Designing a minibinder against a nuclear transport factor 2 family protein

The target is a nuclear transport factor 2 family protein from Pseudomonadota.

Target sequence: MDEFNMFAERYVAAWNETDAEARRAAIAALWTQDGAQLNKTLEAHGHQAIETRIVNSHNKWVRDAGYLFRSARNADGHHNTVKFSWEMVRPDDGTVVSVGVDFLLLDEEGRILADYQFIEPSRPART

Starting binder sequence: MRVEDLTPKQRAFLLELIEKVEKGEYDEDDIEMAVQPFANELKVEDLDVIELVRSELEEALRRAQ

Predicted starting complex, target first:
């Protein structure tokens, strides 16, 4: 698979990571020091805020609800951007229960300056 | 459309989500993430049902604040 999909898989792995030190290291490897993770209602600036955002999401959706995040393997990019879809799935049977898109602006070294996250509307679900 | 118009499965799922909102486990950025599992796991296609669920969760969030 190409570099963009490998990046997307590495990105998604941070949200599934249960080990705090590994998660912190992944965030520092993925985002610039002043990088941002943004959705319609929240913004996180810097590694500590991004870690809090990821830990909160992980605890709700992976740890407590039992879902898992995965890349939809549709990543593409150009001009220091990467765009990809992700899925929240039920691990037992692979049922997709949520879909979203992240649009990433990268610096020249390939680290995330800004991550614009869009969660797909609930209707119509893929039928 | 009202909550009593939901199937028993739909209502049970919705009540579990409302409880999580009331306990402070879900906040305003979690509403859409919570609505998607309801729609997809129960295979709900009726937009009135989906909108009712969203509205009930938003109301529960307001009550919890």
């Amino acid at each position: 698979m190409d570099e963009f999909n490998m990046f997307a898989e590495r990105y998604v792995a941070a949200w599934n990571e249960t080990d705090a030190e590994a998660r912190r290291a992944a965030i520092a490897a993925l985002w610039t020091q002043d990088g941002a993770q943004l959705n319609k209602t929240l913004e996180a600036h810097g590694h500590q805020a991004i870690e809090t955002r990821i830990v909160n999401s992980h605890n709700k959706w992976v740890r407590d609800a039992g879902y898992l995040f995965r890349s939809a393997r549709n990543a593409d990019g150009h001009h220091n951007t990467v765009k990809f879809s992700w899925e929240m799935v039920r691990p037992d049977d692979g049922t997709v229960v949520s879909v979203g898109v992240d649009f990433l602006l990268l610096d020249e070294e390939g680290r995330i300056l800004a991550d614009y996250q869009f969660i797909e509307p609930s209707r119509p679900a893929r039928t | 459309m009202r909550v009593e118009d939901l199937t028993p499965k739909q209502r049970a799922f919705l009540l579990e989500l409302i409880e999580k909102v009331e306990k402070g486990e879900y906040d305003e950025d979690d509403i859409e993430m919570a609505v998607q599992p309801f729609a997809n796991e129960l295979k709900v296609e009726d937009l009135d049902v989906i909108e009712l669920v969203r509205s009930e969760l938003e109301e529960a969030l307001r009550r919890a604040q």

Every structure and change in binding described here is a computational prediction, not an experimental observation.

The first variant puts valine in place of the binder's Glu25 and isoleucine in place of its Gln36. Glu25, in a loop, grazes target Lys60; Gln36, on helix 2, hydrogen-bonds to target Ser98 and the backbone of Val99 and Glu120. The pair hurts predicted binding, so the starting design remains the incumbent. No reliable bound arrangement emerges to inspect, though an isoleucine side chain cannot make glutamine's hydrogen bonds.

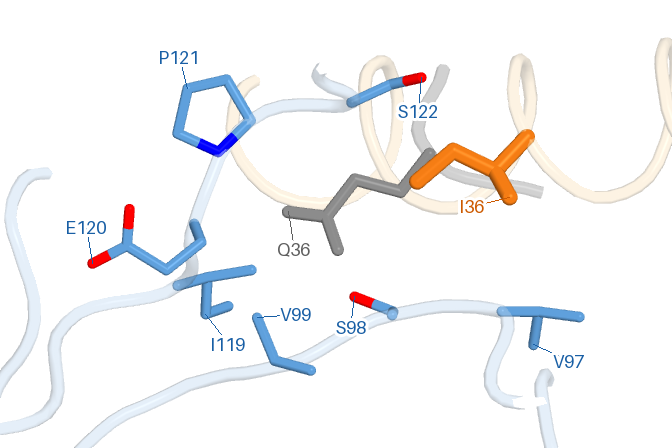
Isoleucine (orange) in place of binder Gln36 (gray), with target residues including Ser98, Val99 and Glu120 in blue. Dashes in these pictures mark polar contacts in a single prediction; the text follows the consensus of the predictions, so the two can differ.

Next comes proline in place of Lys43, a loop residue without lasting target contact, and glutamate in place of Leu47, which rests on target Arg123 from helix 3. Given these mutations, the model expects diminished binding, and neither is kept. The binder's placement is again uncertain, so contacts cannot supply a reason.

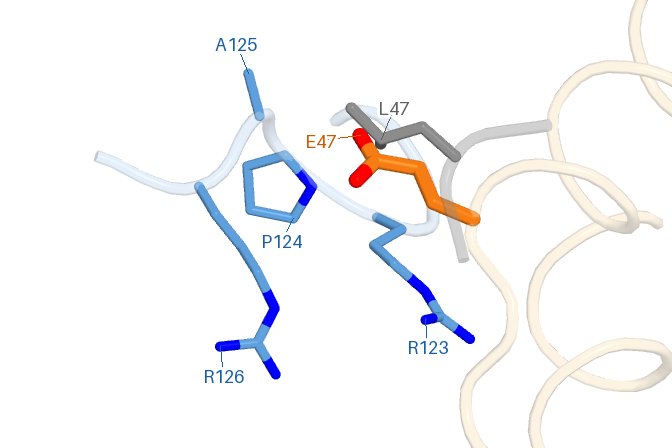
Glutamate in place of binder Leu47, with target Arg123 through Arg126.

Now take aspartate in place of Glu25, beside target Lys60, and valine in place of Pro37, which lies on helix 2 against target Tyr67 and Val97. Predicted affinity is greatly improved, and this variant becomes the incumbent. Asp25 still only grazes Lys60. Val37 keeps proline's partners, adds target Trp61 and forms a backbone-to-backbone hydrogen bond with Val97. Valine supplies the amide hydrogen that proline lacks and may let the helix settle better on this hydrophobic patch, although neither mutation is tested alone.

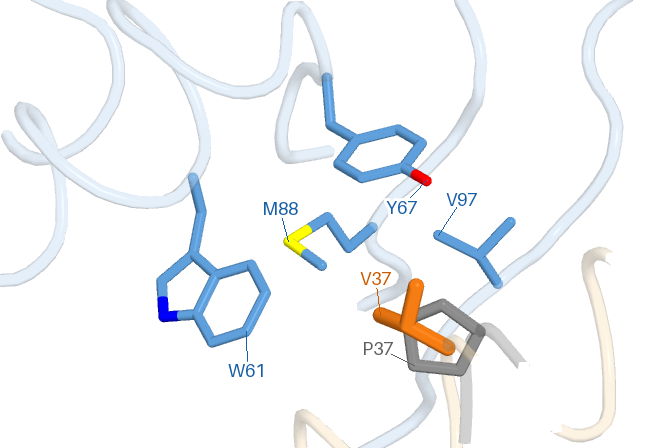
Valine in place of binder Pro37, with target Trp61, Tyr67, Met88 and Val97.

On helix 2, consider glutamate in place of Asp29 and tryptophan in place of Glu41. Asp29 hydrogen-bonds to target Asn39 and Thr41 and pairs with Arg53; Glu41 hydrogen-bonds to target Tyr67 and forms a salt bridge with Arg90. As far as predicted binding goes, the pair is highly detrimental and is dropped. The binder shifts: Glu29 merely leans on target Thr41 and Ile119, while Trp41 keeps the Tyr67 bond but cannot complement Arg90's charge. The lost salt bridges plausibly contribute.

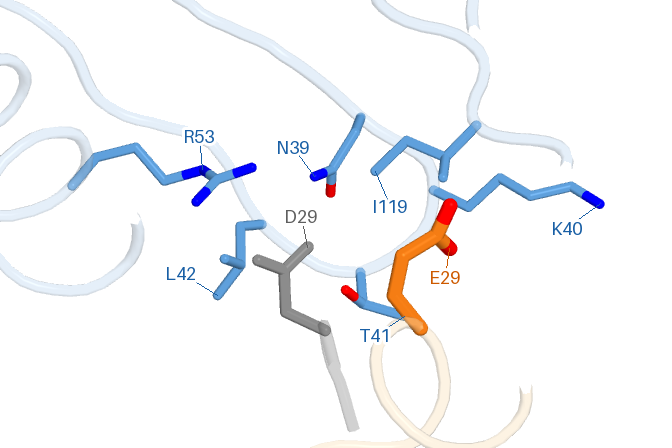
Glutamate in place of binder Asp29, with target Asn39, Thr41, Arg53 and Ile119.

Let's talk about isoleucine in place of Val21, on helix 1, and aspartate in place of Lys43. Neither original residue steadily touches the target. Predicted binding hardly changes, and the incumbent stays. The replacements also make no lasting contact. Binder Val37 loses its backbone hydrogen bond, suggesting that this bond alone does not account for the earlier gain.

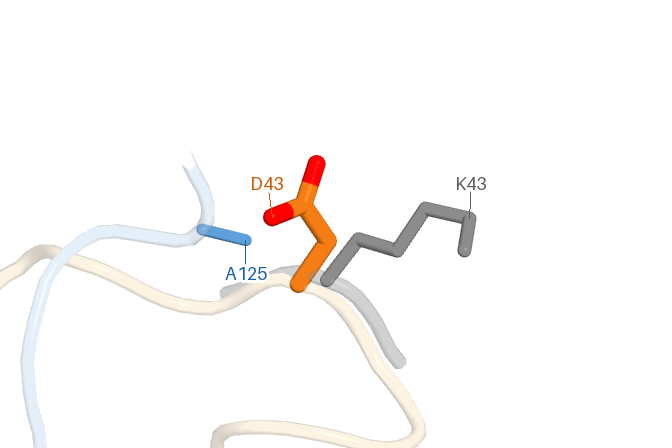
Aspartate in place of binder Lys43, with target Ala125.

Aspartate in place of Lys43 returns, now with arginine in place of Glu58, a helix 3 residue also out of contact. Given this pair, the model expects improved binding, and both mutations join the incumbent. Neither new residue engages the target. Elsewhere, binder Asp25 gains hydrogen bonds to target Asn56 and Lys60, and binder Asp27 to target Asn39, while binder Asp29 loses its salt bridge. The effect seems indirect, and the contacts do not reveal how it arises.

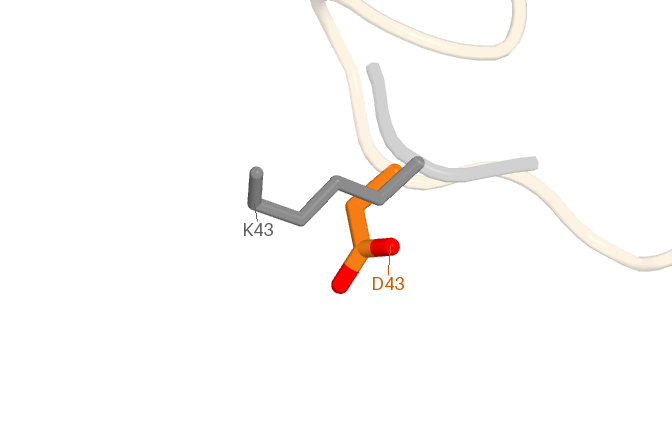
Aspartate in place of binder Lys43, with no target residue near enough to draw.

The next variant has serine in place of Asp29, which now contacts target Asn39 and Ile119, and alanine in place of Leu47, now against target Pro124. Predicted affinity is compromised, so the incumbent stands. Ser29 touches target Leu42 instead, Ala47 has no steady partner, and the new hydrogen bonds of binder Asp25 and Asp27 disappear. The smaller side chains may fall short of the surfaces their predecessors reach.

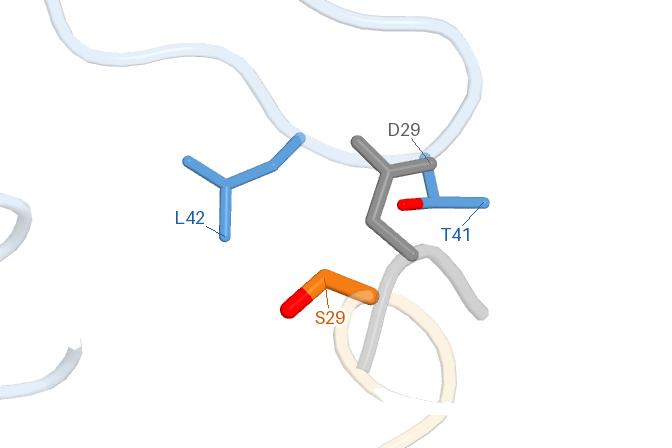
Serine in place of binder Asp29, with target Thr41 and Leu42 and the old binder overlaid on the new pose.

Consider glutamine in place of Asp25 and phenylalanine in place of Arg54. Asp25 bonds to target Asn56 and, through its own backbone, to Lys60; Arg54, on helix 3, brushes target Ser122. For modelled binding, the combination is detrimental and is discarded. Gln25 only skims Lys60, Phe54 finds no steady partner, and binder Asp27 lets go of target Asn39 and Leu42. The shorter aspartate may seat this loop better.

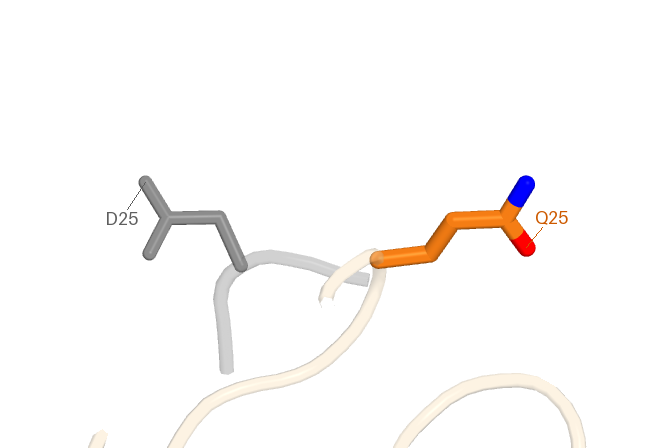
Glutamine in place of binder Asp25, with the old binder overlaid on the new pose and no target residue near enough to draw.

Let's turn to glutamate in place of Asp27 and serine in place of Met33. Asp27 holds target Asn39 and Leu42 from the loop, while Met33, on helix 2, nestles among target Trp61, Phe69, Trp86, Met88 and Ile119. This badly hurts predicted binding and is not kept. Glu27 merely grazes target Lys60, and Ser33 retains only Trp61. A small polar side chain probably leaves the hydrophobic pocket underfilled, though the loop's lost hydrogen bonds may matter too.

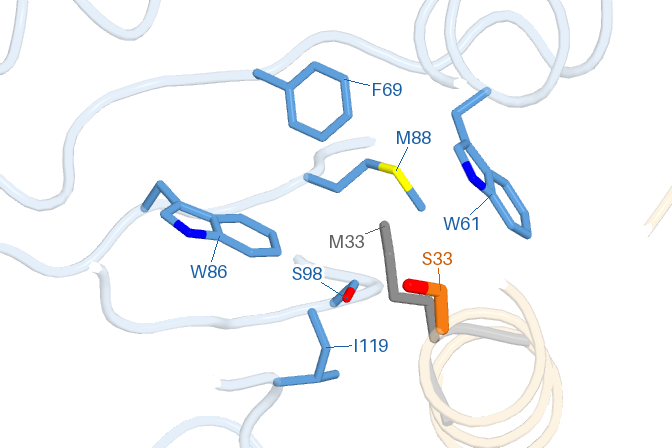
Serine in place of binder Met33, with target Trp61, Phe69, Trp86, Met88 and Ile119.

Next is histidine in place of Gln36, the partner of target Ser98 and nearby backbone, with methionine in place of Glu45, a loop residue brushing target Ala125 and Arg126. The model expects essentially unaltered binding, and the incumbent remains. His36 keeps the Ser98 hydrogen bond but loses those to the backbone, while Met45 lies against Arg126. Holding Ser98 may be enough here, or the methionine may offset a loss.

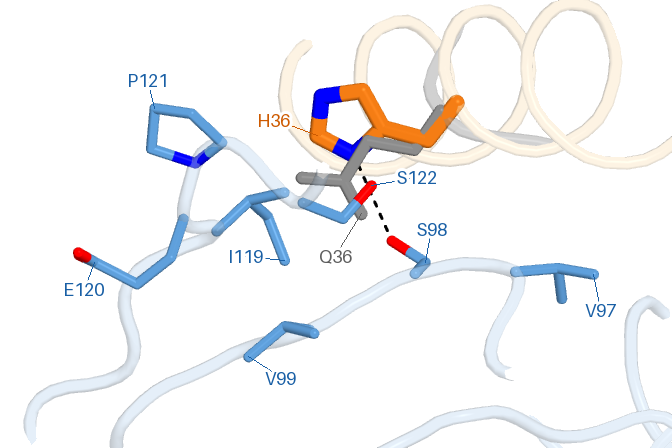
Histidine in place of binder Gln36, with target Ser98, Val99 and Glu120.

Another variant puts valine in place of Asp25, bonded to target Asn56 and Lys60, and tyrosine in place of Glu28, which meets target Thr41 from helix 2. Its predicted affinity is compromised, and it is set aside. Tyr28 still meets Thr41, but Val25 makes neither hydrogen bond, and binder Asp27 trades target Asn39 for Lys60. As with glutamine at position 25, a rearranged loop is a plausible cause.

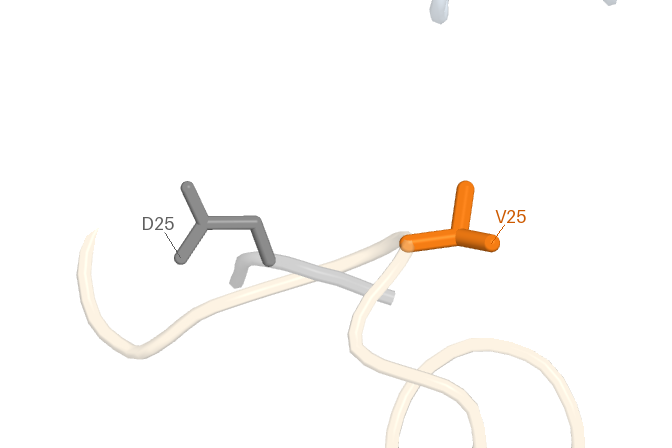
Valine in place of binder Asp25, with the old binder superimposed on the new pose and no target residue close enough to show.

Now try leucine in place of Gln36, with its bonds to target Ser98, Val99 and Glu120, and leucine in place of Arg54, at the edge of target Ser122. As far as computed binding goes, this is strongly detrimental, and neither is retained. Leu36 lies against target Pro121 and Ser122 without hydrogen bonds, and Leu54 makes no lasting contact. Together with the isoleucine variant, this suggests that position 36 needs a polar group.

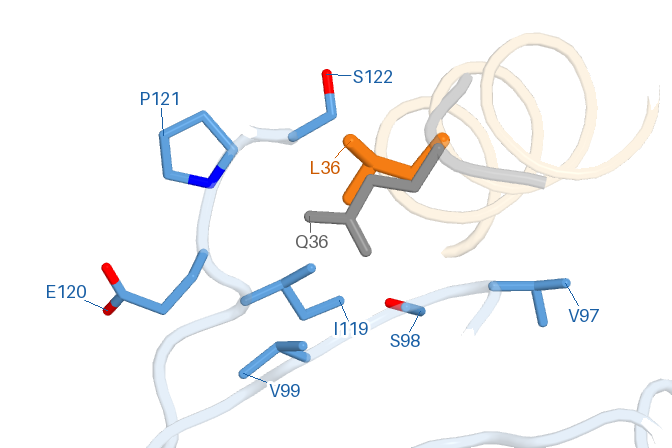
Leucine in place of binder Gln36, with target Ser98, Glu120, Pro121 and Ser122.

Let's look at alanine in place of both Glu32 and Glu41. On helix 2, Glu32 lies along target Ile119 and Pro121 and bonds to the Ser122 backbone; Glu41 engages target Tyr67, Val97 and Arg90. The mutations severely hurt predicted binding and are dropped. Ala32 keeps only Ile119, and Ala41 scarcely reaches Arg90 and Val97. Lost packing and polar bonds probably explain the fall, but the share of each site is unknown.

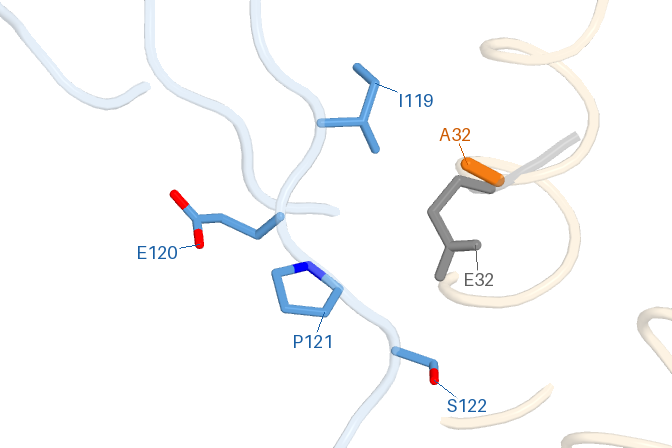
Alanine in place of binder Glu32, with target Ile119 through Ser122.

Take phenylalanine in place of Met33, in the target's hydrophobic pocket, and tyrosine in place of Val37, against target Tyr67 and Val97. Given these, the model expects greatly diminished binding, so the incumbent holds. Phe33 touches much of the pocket but misses target Phe69. Tyr37 contacts target Trp61, Ala65 and Tyr67 but leaves Val97. One or both rings may be too bulky or rigid for these sites.

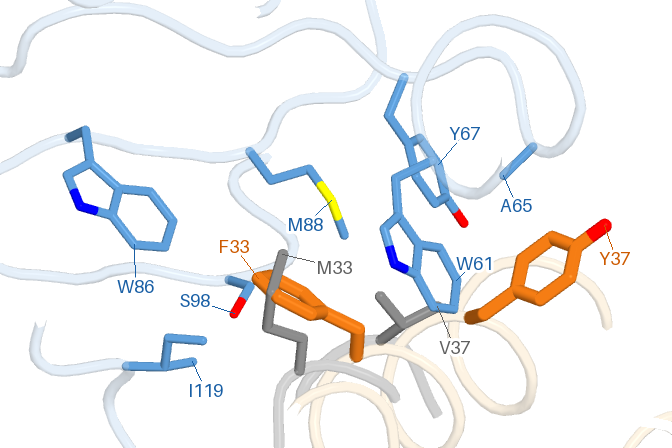
Phenylalanine and tyrosine in place of binder Met33 and Val37, with target Trp61, Tyr67, Trp86 and Met88.

Next, valine goes in place of both Tyr26 and Asp30. Loop residue Tyr26 rests on target Lys60 and Trp61; Asp30, on helix 2, forms a salt bridge with the former and a hydrogen bond with the latter. Predicted affinity is compromised, and the variant is discarded. Val26 only brushes Lys60, and Val30 touches it without either bond. Binder Lys20 picks up contacts with both target residues, apparently too little to replace the ring and the charge.

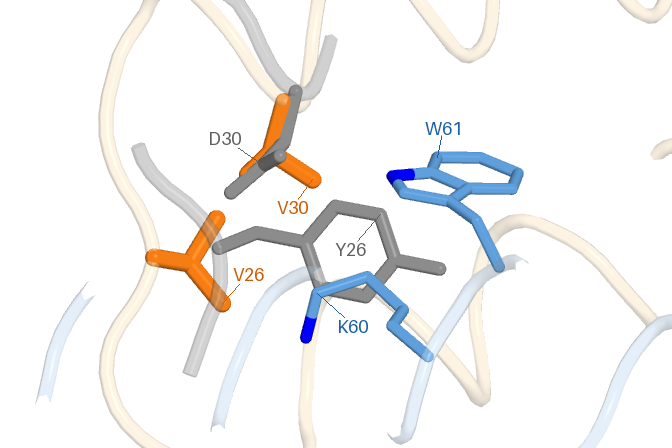
Valine in place of binder Tyr26 and Asp30, with target Lys60 and Trp61.

Consider arginine in place of both Glu32, which lies along target Ile119 and Pro121, and Glu45, which skims target Ala125 and Arg126. For predicted binding, the pair is about neutral, leaving the incumbent unchanged. Arg32 preserves the packing and bonds to the Ile119 backbone, although it nears the like charge of target Lys40, as Arg45 does that of Arg126. Length may matter more than charge at position 32.

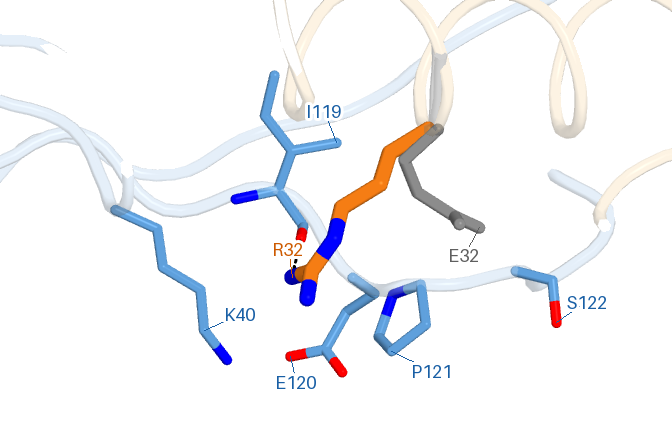
Arginine in place of binder Glu32, with target Lys40, Ile119 and Pro121.

Let's talk about asparagine in place of Gln36, which bonds to target Ser98 and nearby backbone, and arginine in place of Glu41, the salt-bridge partner of target Arg90. This greatly hurts predicted binding and is not kept. Asn36 still bonds to Ser98 and to target backbone, whereas Arg41 retains only its bond to target Tyr67. Charge reversal beside Arg90 is the likelier cause, though the shorter amide at position 36 may contribute.

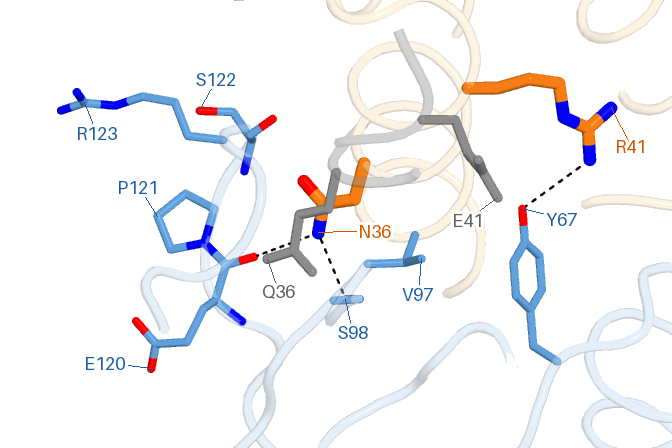
Asparagine and arginine in place of binder Gln36 and Glu41, with target Tyr67, Val97, Ser98 and Glu120.

Now take aspartate in place of Glu32, which contacts target Ile119, Pro121 and Ser122, and arginine in place of Ala34, which grazes target Trp61 from helix 2. The model expects sharply diminished binding, and both are dropped. Asp32 pairs with target Lys40 but loses Pro121 and Ser122. Arg34 lies against Trp61, while binder Asp25 and Tyr26 lose contacts with target Lys60. Aspartate may be too short, or arginine may crowd the loop.

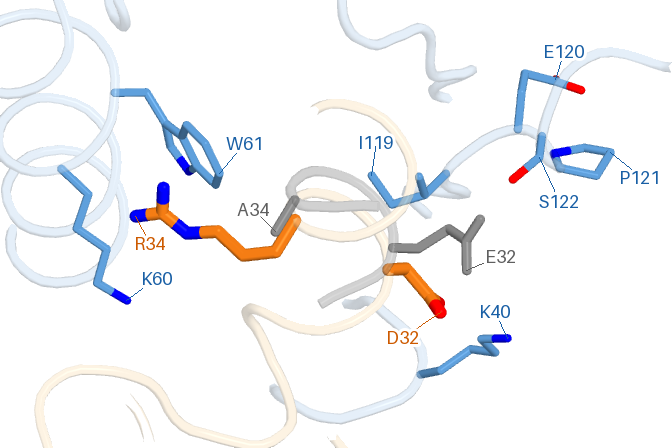
Aspartate and arginine in place of binder Glu32 and Ala34, with target Lys40, Lys60, Trp61 and Ile119.

The best design overall is the sixth variant, carrying aspartate in place of Glu25, valine in place of Pro37, aspartate in place of Lys43 and arginine in place of Glu58. It is predicted to bind far better than the start, with a confidently modelled interface.

Final binder sequence: MRVEDLTPKQRAFLLELIEKVEKGDYDEDDIEMAVQVFANELDVEDLDVIELVRSELREALRRAQ

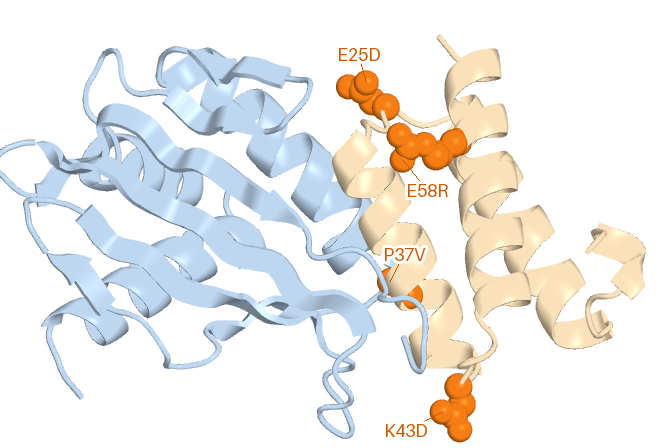
The whole final complex, with the target pale blue, the binder pale orange and side chains that differ from the start as orange spheres.

The predictions favor an interface carried by the binder's helix 2, although paired mutations make each single-position preference an inference. Position 33 suits a flexible hydrophobic methionine among target Trp61, Phe69, Trp86, Met88 and Ile119, and position 37 a compact valine against target Tyr67 and Val97. Position 36 favors glutamine, or perhaps histidine, bonding to target Ser98. Position 41 favors glutamate facing target Arg90, and position 32 a long side chain along target Ile119. Toward the preceding loop, binder Tyr26 and the aspartates at 25, 27, 29 and 30 complement target Asn39, Asn56, Lys60 and Trp61.

The predictions disfavor variants with serine at binder position 33, aromatic rings at 33 and 37 together, aliphatic residues at 36, short side chains at 32, or loss of the acid at 41. They also count against disturbing the aspartate-rich stretch, even with replacements that look chemically conservative.